The target is a DUF7803 domain-containing protein from Mesangiospermae.

Target sequence: MDVDSQPTMEETILVGDDLMMGLPSPVIPQEIASHVLQGVDLCDGILRNLFLCLQINDIEPFCQDELALYRQCAEKRDKELRQRLQDSERKLGLSMPLDQAKERAGQLESEVTSLERRLILASGIEGIEGFRQRWSLHGRLTDTKRRLESLKLGMENRKEDEPSKSPTRKRWFFW

Starting binder: MVSIEEIIELLEEILNSDDSKEELKKKIKKIMQFLPDFNKAEFNEVVKLMLLMLSAPPEDIKKLAREAIAILREIQQ

Co-folded model of the target and the binder:
Amino acid sequence: MDVDSQPTMEETILVGDDLMMGLPSPVIPQEIASHVLQGVDLCDGILRNLFLCLQINDIEPFCQDELALYRQCAEKRDKELRQRLQDSERKLGLSMPLDQAKERAGQLESEVTSLERRLILASGIEGIEGFRQRWSLHGRLTDTKRRLESLKLGMENRKEDEPSKSPTRKRWFFW
Amino acid sequence: MVSIEEIIELLEEILNSDDSKEELKKKIKKIMQFLPDFNKAEFNEVVKLMLLMLSAPPEDIKKLAREAIAILREIQQ
Repeated sequence: MDVDSQPTMEETILVGDDLMMGLPSPVIPQEIASHVLQGVDLCDGILRNLFLCLQINDIEPFCQDELALYRQCAEKRDKELRQRLQDSERKLGLSMPLDQAKERAGQLESEVTSLERRLILASGIEGIEGFRQRWSLHGRLTDTKRRLESLKLGMENRKEDEPSKSPTRKRWFFW
Repeated sequence: MVSIEEIIELLEEILNSDDSKEELKKKIKKIMQFLPDFNKAEFNEVVKLMLLMLSAPPEDIKKLAREAIAILREIQQ
């Protein structure tokens, strides 16, 4: 019998365990990954030290300094990754051919709809499994909505400088 | 260097075992020895899941392992 008095995962998540610092880590789309990841501290040294500590010790009460350092680094890392995700989408909206930008916006809108549907379905699942699914989906939904907003912001900022390739004047001016 | 497939196999051993919490912790720590080799942003959530497993009861460990496997398989695709 394990005498560890740690709460269940449901209780850990609900009480805001130190390892659950905000939203889940962002998912980085492969097509923009090189730009998003360039120069970001991925906490590799801090993780290595934490894992070395865990080889010898139980995580509680030991390795708490190492865990705290990782928690701080991961929070900063994920904040920067999210900012870069939004910046990359804004730049794509500004610079990418408008037809392609509109297609990407449609893809992101479809992703938002899909995640919203999955989140509704997860509301019917009880217990910790349902909670974890909703937590993960909420994070992905939030991130995807912000990417879509950033892409659209970039598209709007180009409006006066790069006219649409779909000229309504073609139909109106000729006939 | 450990592959994503090897990590998945080790996580599946956790799912398919009737090990005690202490034996599960040993397996989790063994897997964690290899996670720094996956120092890419796409593995960030797997690292968090593995850390959560160390403090979770056995039934939740298996749920977290299943979630980690799903993430790793998405990365392979």

All structures and binding outcomes here are predictions drawn from computer models, not measurements.

## Trial 1

The reference, meaning the best design so far, is initially the starting binder. Its E22, in helix 2, has no steady target contact. What does E22->I do?

Prediction: The design ranks about the same. Isoleucine also finds no partner, which probably explains the tie.

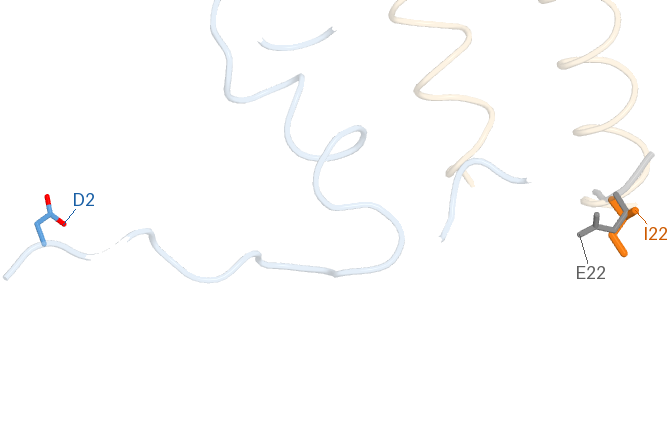
E22->I and target D2, with the old side chain gray, the new one orange and target residues blue. Only one of the repeated predictions is pictured each time, with dashes for its possible hydrogen bonds; the description keeps to bonds found in a majority of the models.

## Trial 2

Binder E45, in helix 3, lies against target P24 and hydrogen-bonds to the backbone of S25. How does E45->W fare?

Prediction: It is a far poorer predicted binder. Tryptophan touches target P24, S25, W135 and S136, but the hydrogen bond disappears, and binder L64 and E67 lose target R132. The bulky ring may push the neighboring interface apart.

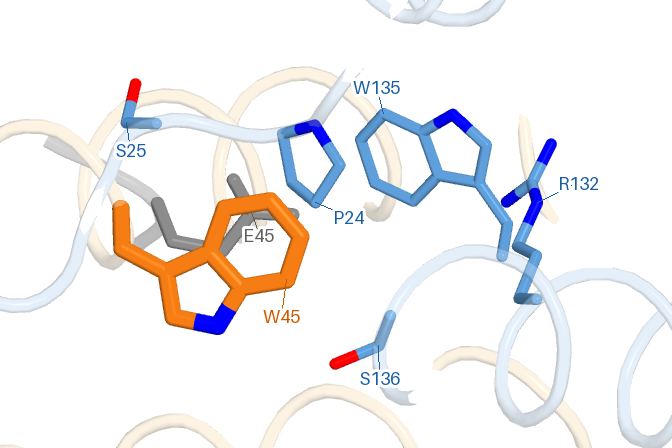
E45->W with target P24, S25, R132, W135 and S136.

## Trial 3

Binder E22 makes no lasting contact, and D60, in helix 4, grazes target M9 and I128. What follows from E22->Q with D60->E?

Prediction: The ranking hardly moves. Q22 stays free and the new glutamate only brushes target L14, so both seem peripheral.

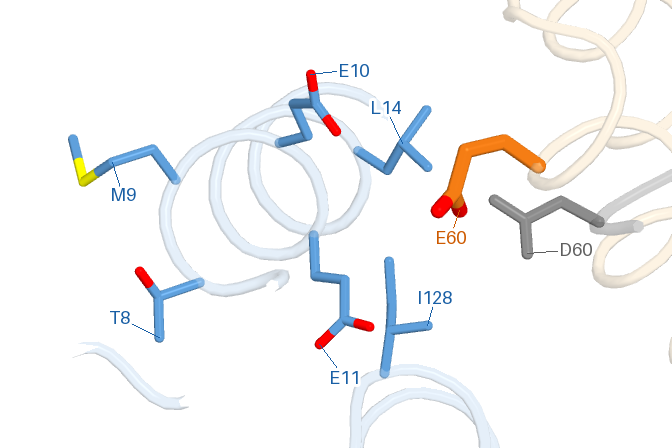
D60->E with target M9, L14 and I128.

## Trial 4

Binder L64, in helix 4, rests on target R132, while E22 is unengaged. What about E22->Y with L64->A?

Prediction: Expected binding is essentially unchanged. Neither new residue holds the target, but binder L49 and L52 reach target M20 and D17, respectively, perhaps compensating.

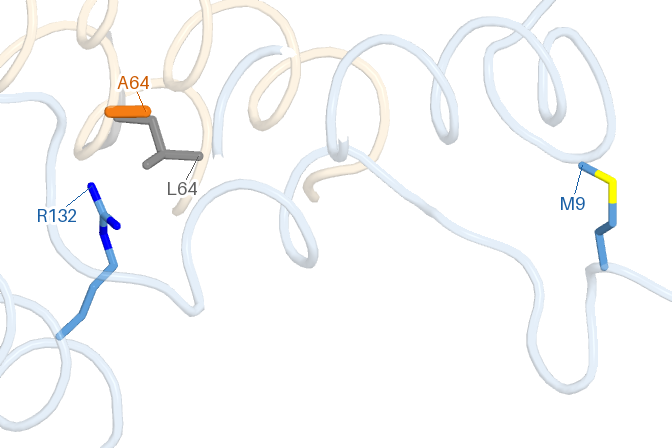
L64->A with target M9 and R132.

## Trial 5

Binder P57, in a loop, has no regular partner, and D60 skims target M9 and I128. Do P57->R and D60->E matter?

Prediction: The design ranks level with the reference. Neither replacement engages the target, so their charges probably count for little.

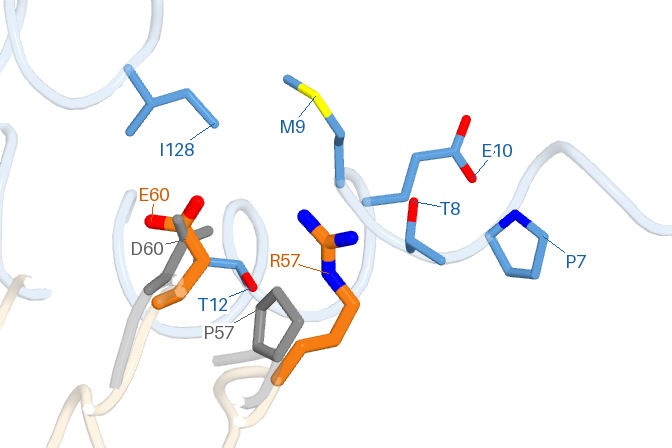
P57->R and D60->E with target T8, M9, E10 and I128.

## Trial 6

In binder helix 3, N44 hydrogen-bonds to target R77, and E45 contacts P24 and the S25 backbone. How do N44->Y and E45->L compare?

Prediction: They are expected to hurt badly. Y44 lies against target S25 and R77, and L45 against W135, but both hydrogen bonds vanish, as does binder N39's bond to target D44. This patch seems to prefer polar partners, though neither change is isolated.

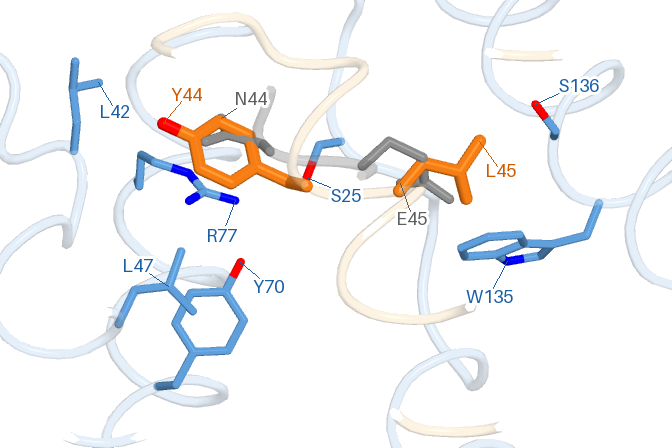
N44->Y and E45->L with target S25, R77 and W135.

## Trial 7

Binder K48, in helix 3, hydrogen-bonds to target S25 and forms a salt bridge with D78. What happens with K48->D?

Prediction: The design ranks higher and becomes the reference. D48 hydrogen-bonds to target Y70, while binder N44 picks up target S25 and E45 switches to S136. The short aspartate may let this polar network settle more favorably, outweighing the lost salt bridge.

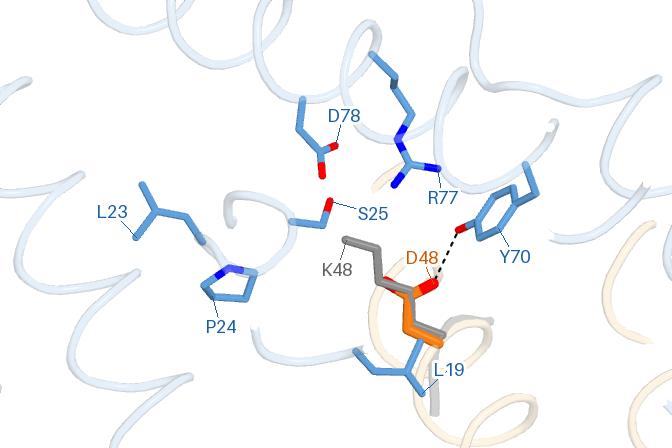
K48->D with target S25, Y70, R77 and D78.

## Trial 8

Binder N44 now hydrogen-bonds to target S25 and R77, and L52, also in helix 3, sits against target G16. Where do N44->S and L52->E lead?

Prediction: This version is predicted to bind much worse. S44 keeps both bonds. E52 pairs with target R132, but binder E45 loses its own salt bridge there, and D48 loses target Y70. A charge at 52 may compete for the arginine, although serine could share the blame.

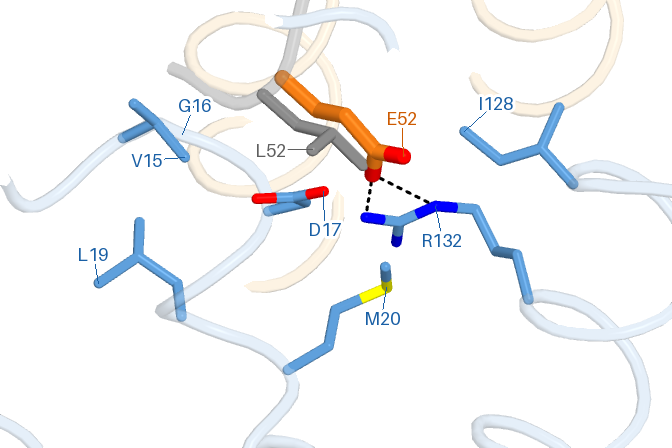
L52->E with target G16, L19, M20 and R132.

## Trial 9

Binder Q33, in helix 2, only brushes target Q55, as L64 does target R132. What is the effect of Q33->N with L64->D?

Prediction: The pair ranks far lower. N33 hydrogen-bonds to target Q55 and D64 pairs with R132, but binder E45 and L49 lose that arginine. As in trial 8, an added acid may disrupt existing partnerships, though the changes cannot be separated.

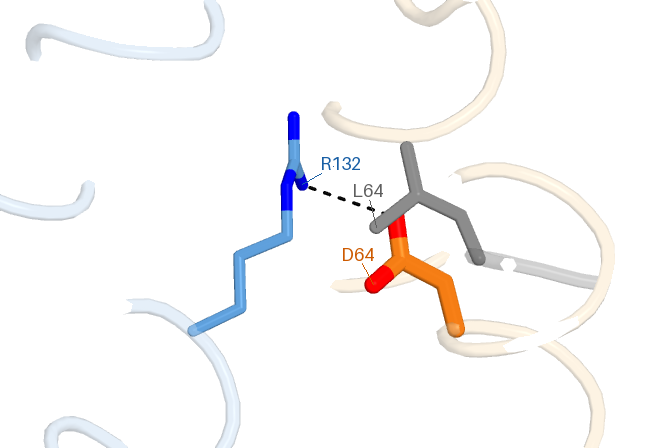
L64->D with target R132.

## Trial 10

Binder M32, in helix 2, leans on target F51, and A41, in helix 3, is just within reach of target I28, L37, L42 and L81. How do M32->Q and A41->Y perform?

Prediction: The result is a better predicted binder and the new reference. Q32 retains target F51. Y41 nestles among those four residues and R77, and hydrogen-bonds to the target's P26 backbone. Filling this largely nonpolar pocket is a plausible reason, though the changes come together.

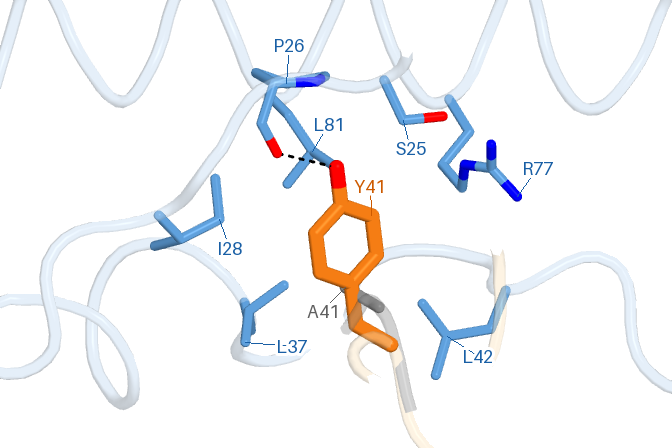
A41->Y with target P26, I28, L37, L42, R77 and L81.

## Trial 11

Binder Y41 contacts target P26, I28, L37, L42, R77 and L81. What does Y41->K do?

Prediction: It is expected to hurt greatly. Lysine keeps only target L37, and binder K63 and L64 lose target I128. A flexible, charged chain apparently cannot replace the ring in this greasy pocket.

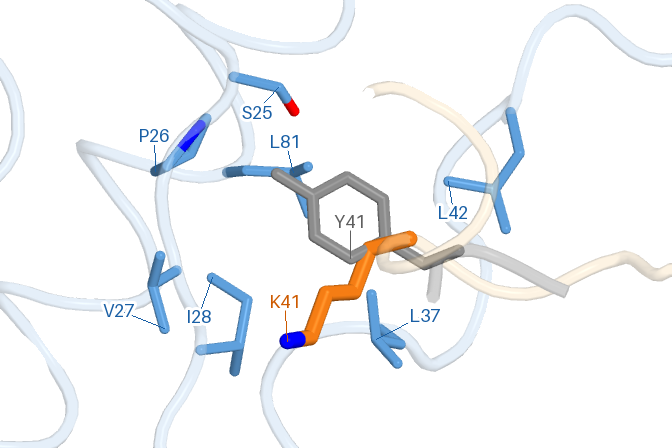
Y41->K with target P26, I28, L37, L42 and L81.

## Trial 12

Binder L64 now rests against target I128. How does L64->V compare?

Prediction: It ranks lower. Valine has no steady contact, and distant contacts also go, including binder L51 with target F51. Leucine's reach may matter in this reference, but alanine's tolerance in trial 4 argues against a general size rule.

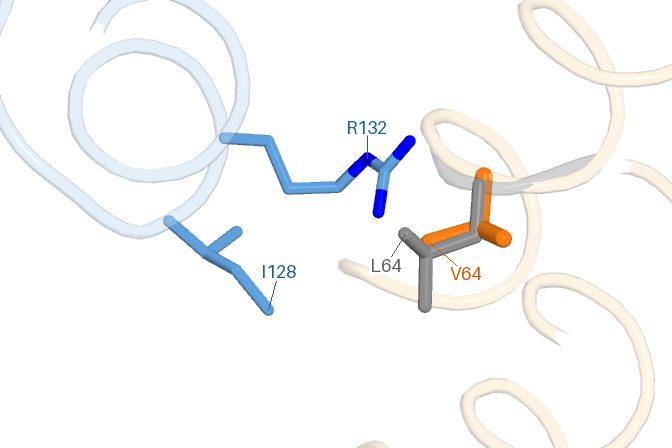
L64->V with target I128 and R132.

## Trial 13

Binder V47, in helix 3, touches target L47 and F51, while I61, in helix 4, has no stable partner. What comes of V47->T with I61->M?

Prediction: The design is predicted to bind better and becomes the reference. Threonine, shaped much like valine, keeps both contacts, and M61 stays unengaged. Binder N44 regains a hydrogen bond to target S25, but the contacts do not clearly explain the gain.

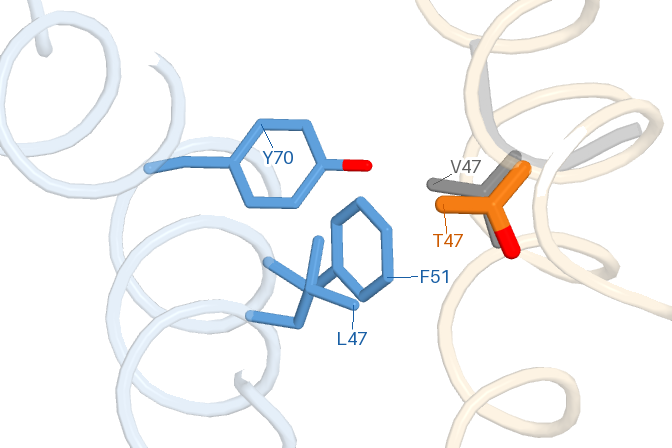
V47->T with target L47, F51 and Y70.

## Trial 14

Binder K40, in a loop, grazes target L42, and S55, in helix 3, hydrogen-bonds to the target's L14 backbone. What about K40->L with S55->K?

Prediction: Little changes in the ranking. L40 remains marginal, while K55 forms salt bridges with target D17 and E60. These may merely offset the lost hydrogen bonds from binder S55 and N44.

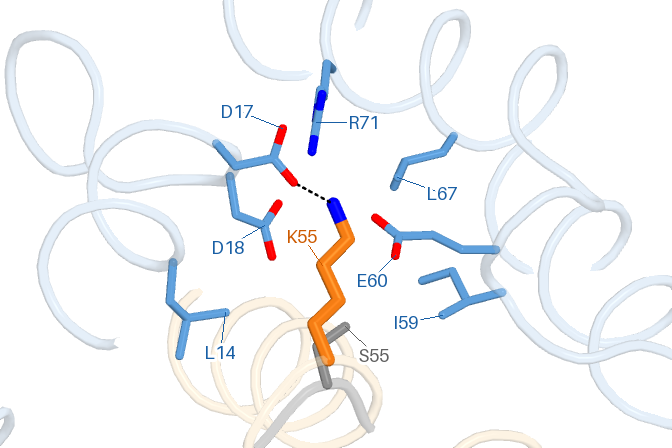
S55->K with target L14, D17, I59 and E60.

## Trial 15

Binder L49, in helix 3, lies along target R132, and S55 bonds to target L14. How does L49->I with S55->K fare?

Prediction: It roughly ties with the reference. I49 preserves the arginine contact, and K55 pairs with target D18 and E60 and touches L19 and I59. Lysine again seems an even trade for serine.

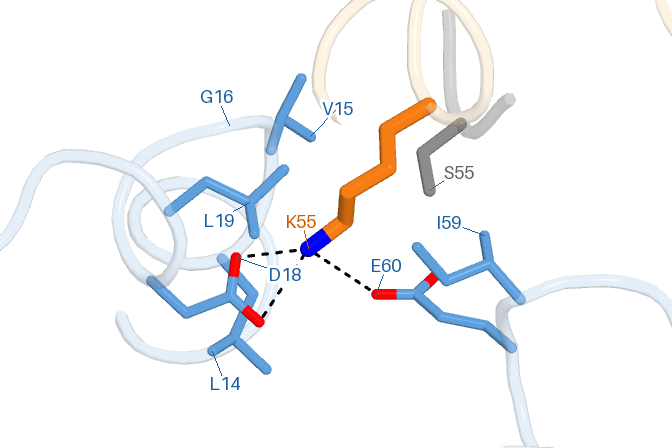
S55->K with target L14, D18, L19, I59 and E60.

## Trial 16

Binder L49 contacts target R132. What follows from L49->Q?

Prediction: The design is a much poorer predicted binder. Glutamine keeps the contact and adds a hydrogen bond, but binder K29 loses target L54. Since isoleucine is tolerated, a nonpolar side chain may better hold the binder in position.

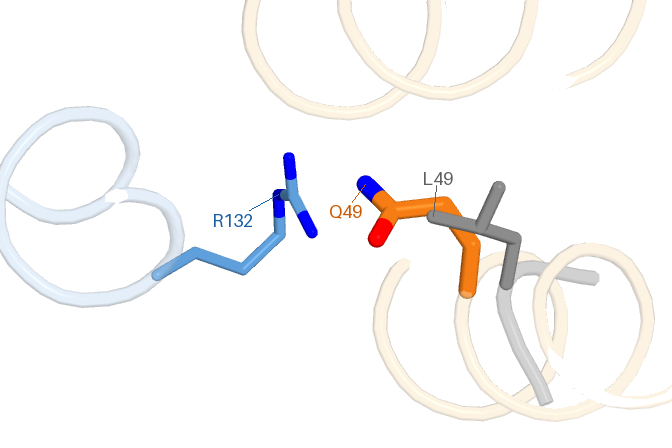
L49->Q with target R132.

## Trial 17

In binder helix 3, L52 meets target M20, and L54 meets the target's own L54. What do L52->V and L54->A do?

Prediction: Together they rank lower. V52 touches target G16, D17 and M20, while A54 scarcely reaches target I59. Losing the leucine-to-leucine packing is a likely cost, though valine may contribute.

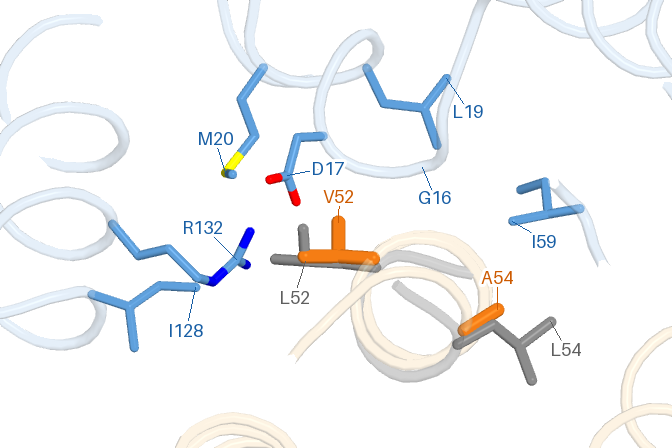
L52->V and L54->A with target G16, D17, M20 and I59.

## Trial 18

Binder Q33 skims target F51, and N39, in a loop, lightly touches target L42 and D44. How do Q33->M and N39->D compare?

Prediction: Expected binding stays about level. M33 lies against target F51, L52 and Q55, while D39 sits near the like charge of target D44. Added packing and repulsion may cancel.

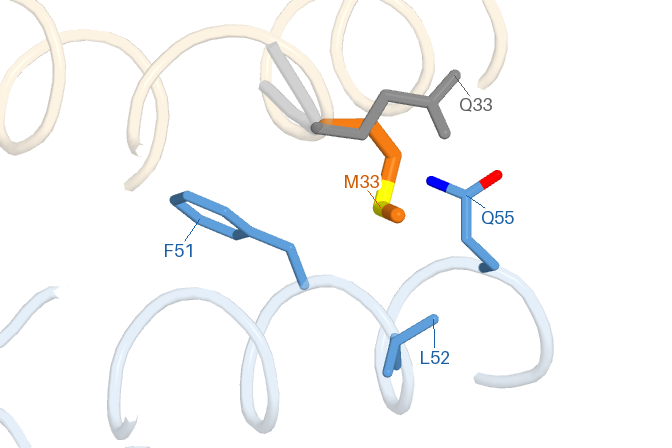
Q33->M with target F51, L52 and Q55.

## The final design

The best design comes from trial 13 and carries M32->Q, A41->Y, V47->T, K48->D and I61->M. It ranks far higher than the start, and its interface is predicted with confidence.

Final binder: MVSIEEIIELLEEILNSDDSKEELKKKIKKIQQFLPDFNKYEFNEVTDLMLLMLSAPPEDMKKLAREAIAILREIQQ

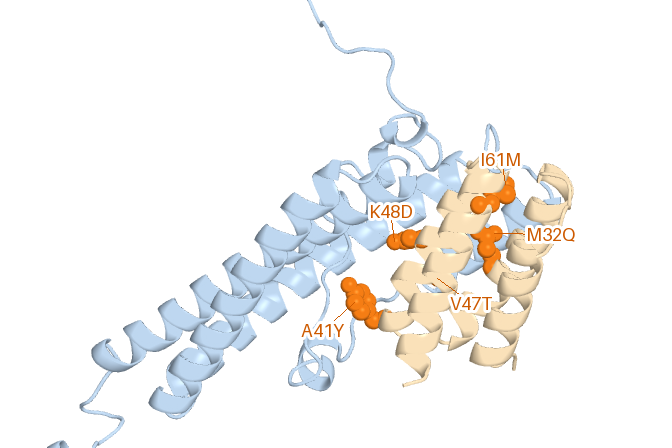
The final complex, with the target pale blue, the binder pale orange and changed side chains as orange spheres.

## What this target wants

The predictions favor tyrosine at binder position 41, filling the pocket of target I28, L37, L42 and L81. Binder Q32, P36, T47, L51 and L54 cover the hydrophobic face around target L47, L50, F51 and L54. Nonpolar side chains also appear to suit binder 49, 52 and 64, against target R132, M20 and I128, respectively.

Compact polar residues are favored at binder 44 and 48, hydrogen-bonding among target S25, Y70 and R77. In the final model, binder E45 and E67 pair with target R132, while binder K29, D37 and K63 pair with target D58, R48 and E129, respectively. Binder 22, 40, 55, 57 and 60 tolerate the changes tried.

The predictions disfavor lysine at 41, large hydrophobic residues at 45, glutamine at 49 and valine at 64. Judging only from paired changes, they also argue against shortening binder L52 and L54 or adding acids at 52 or 64, even when a new salt bridge forms.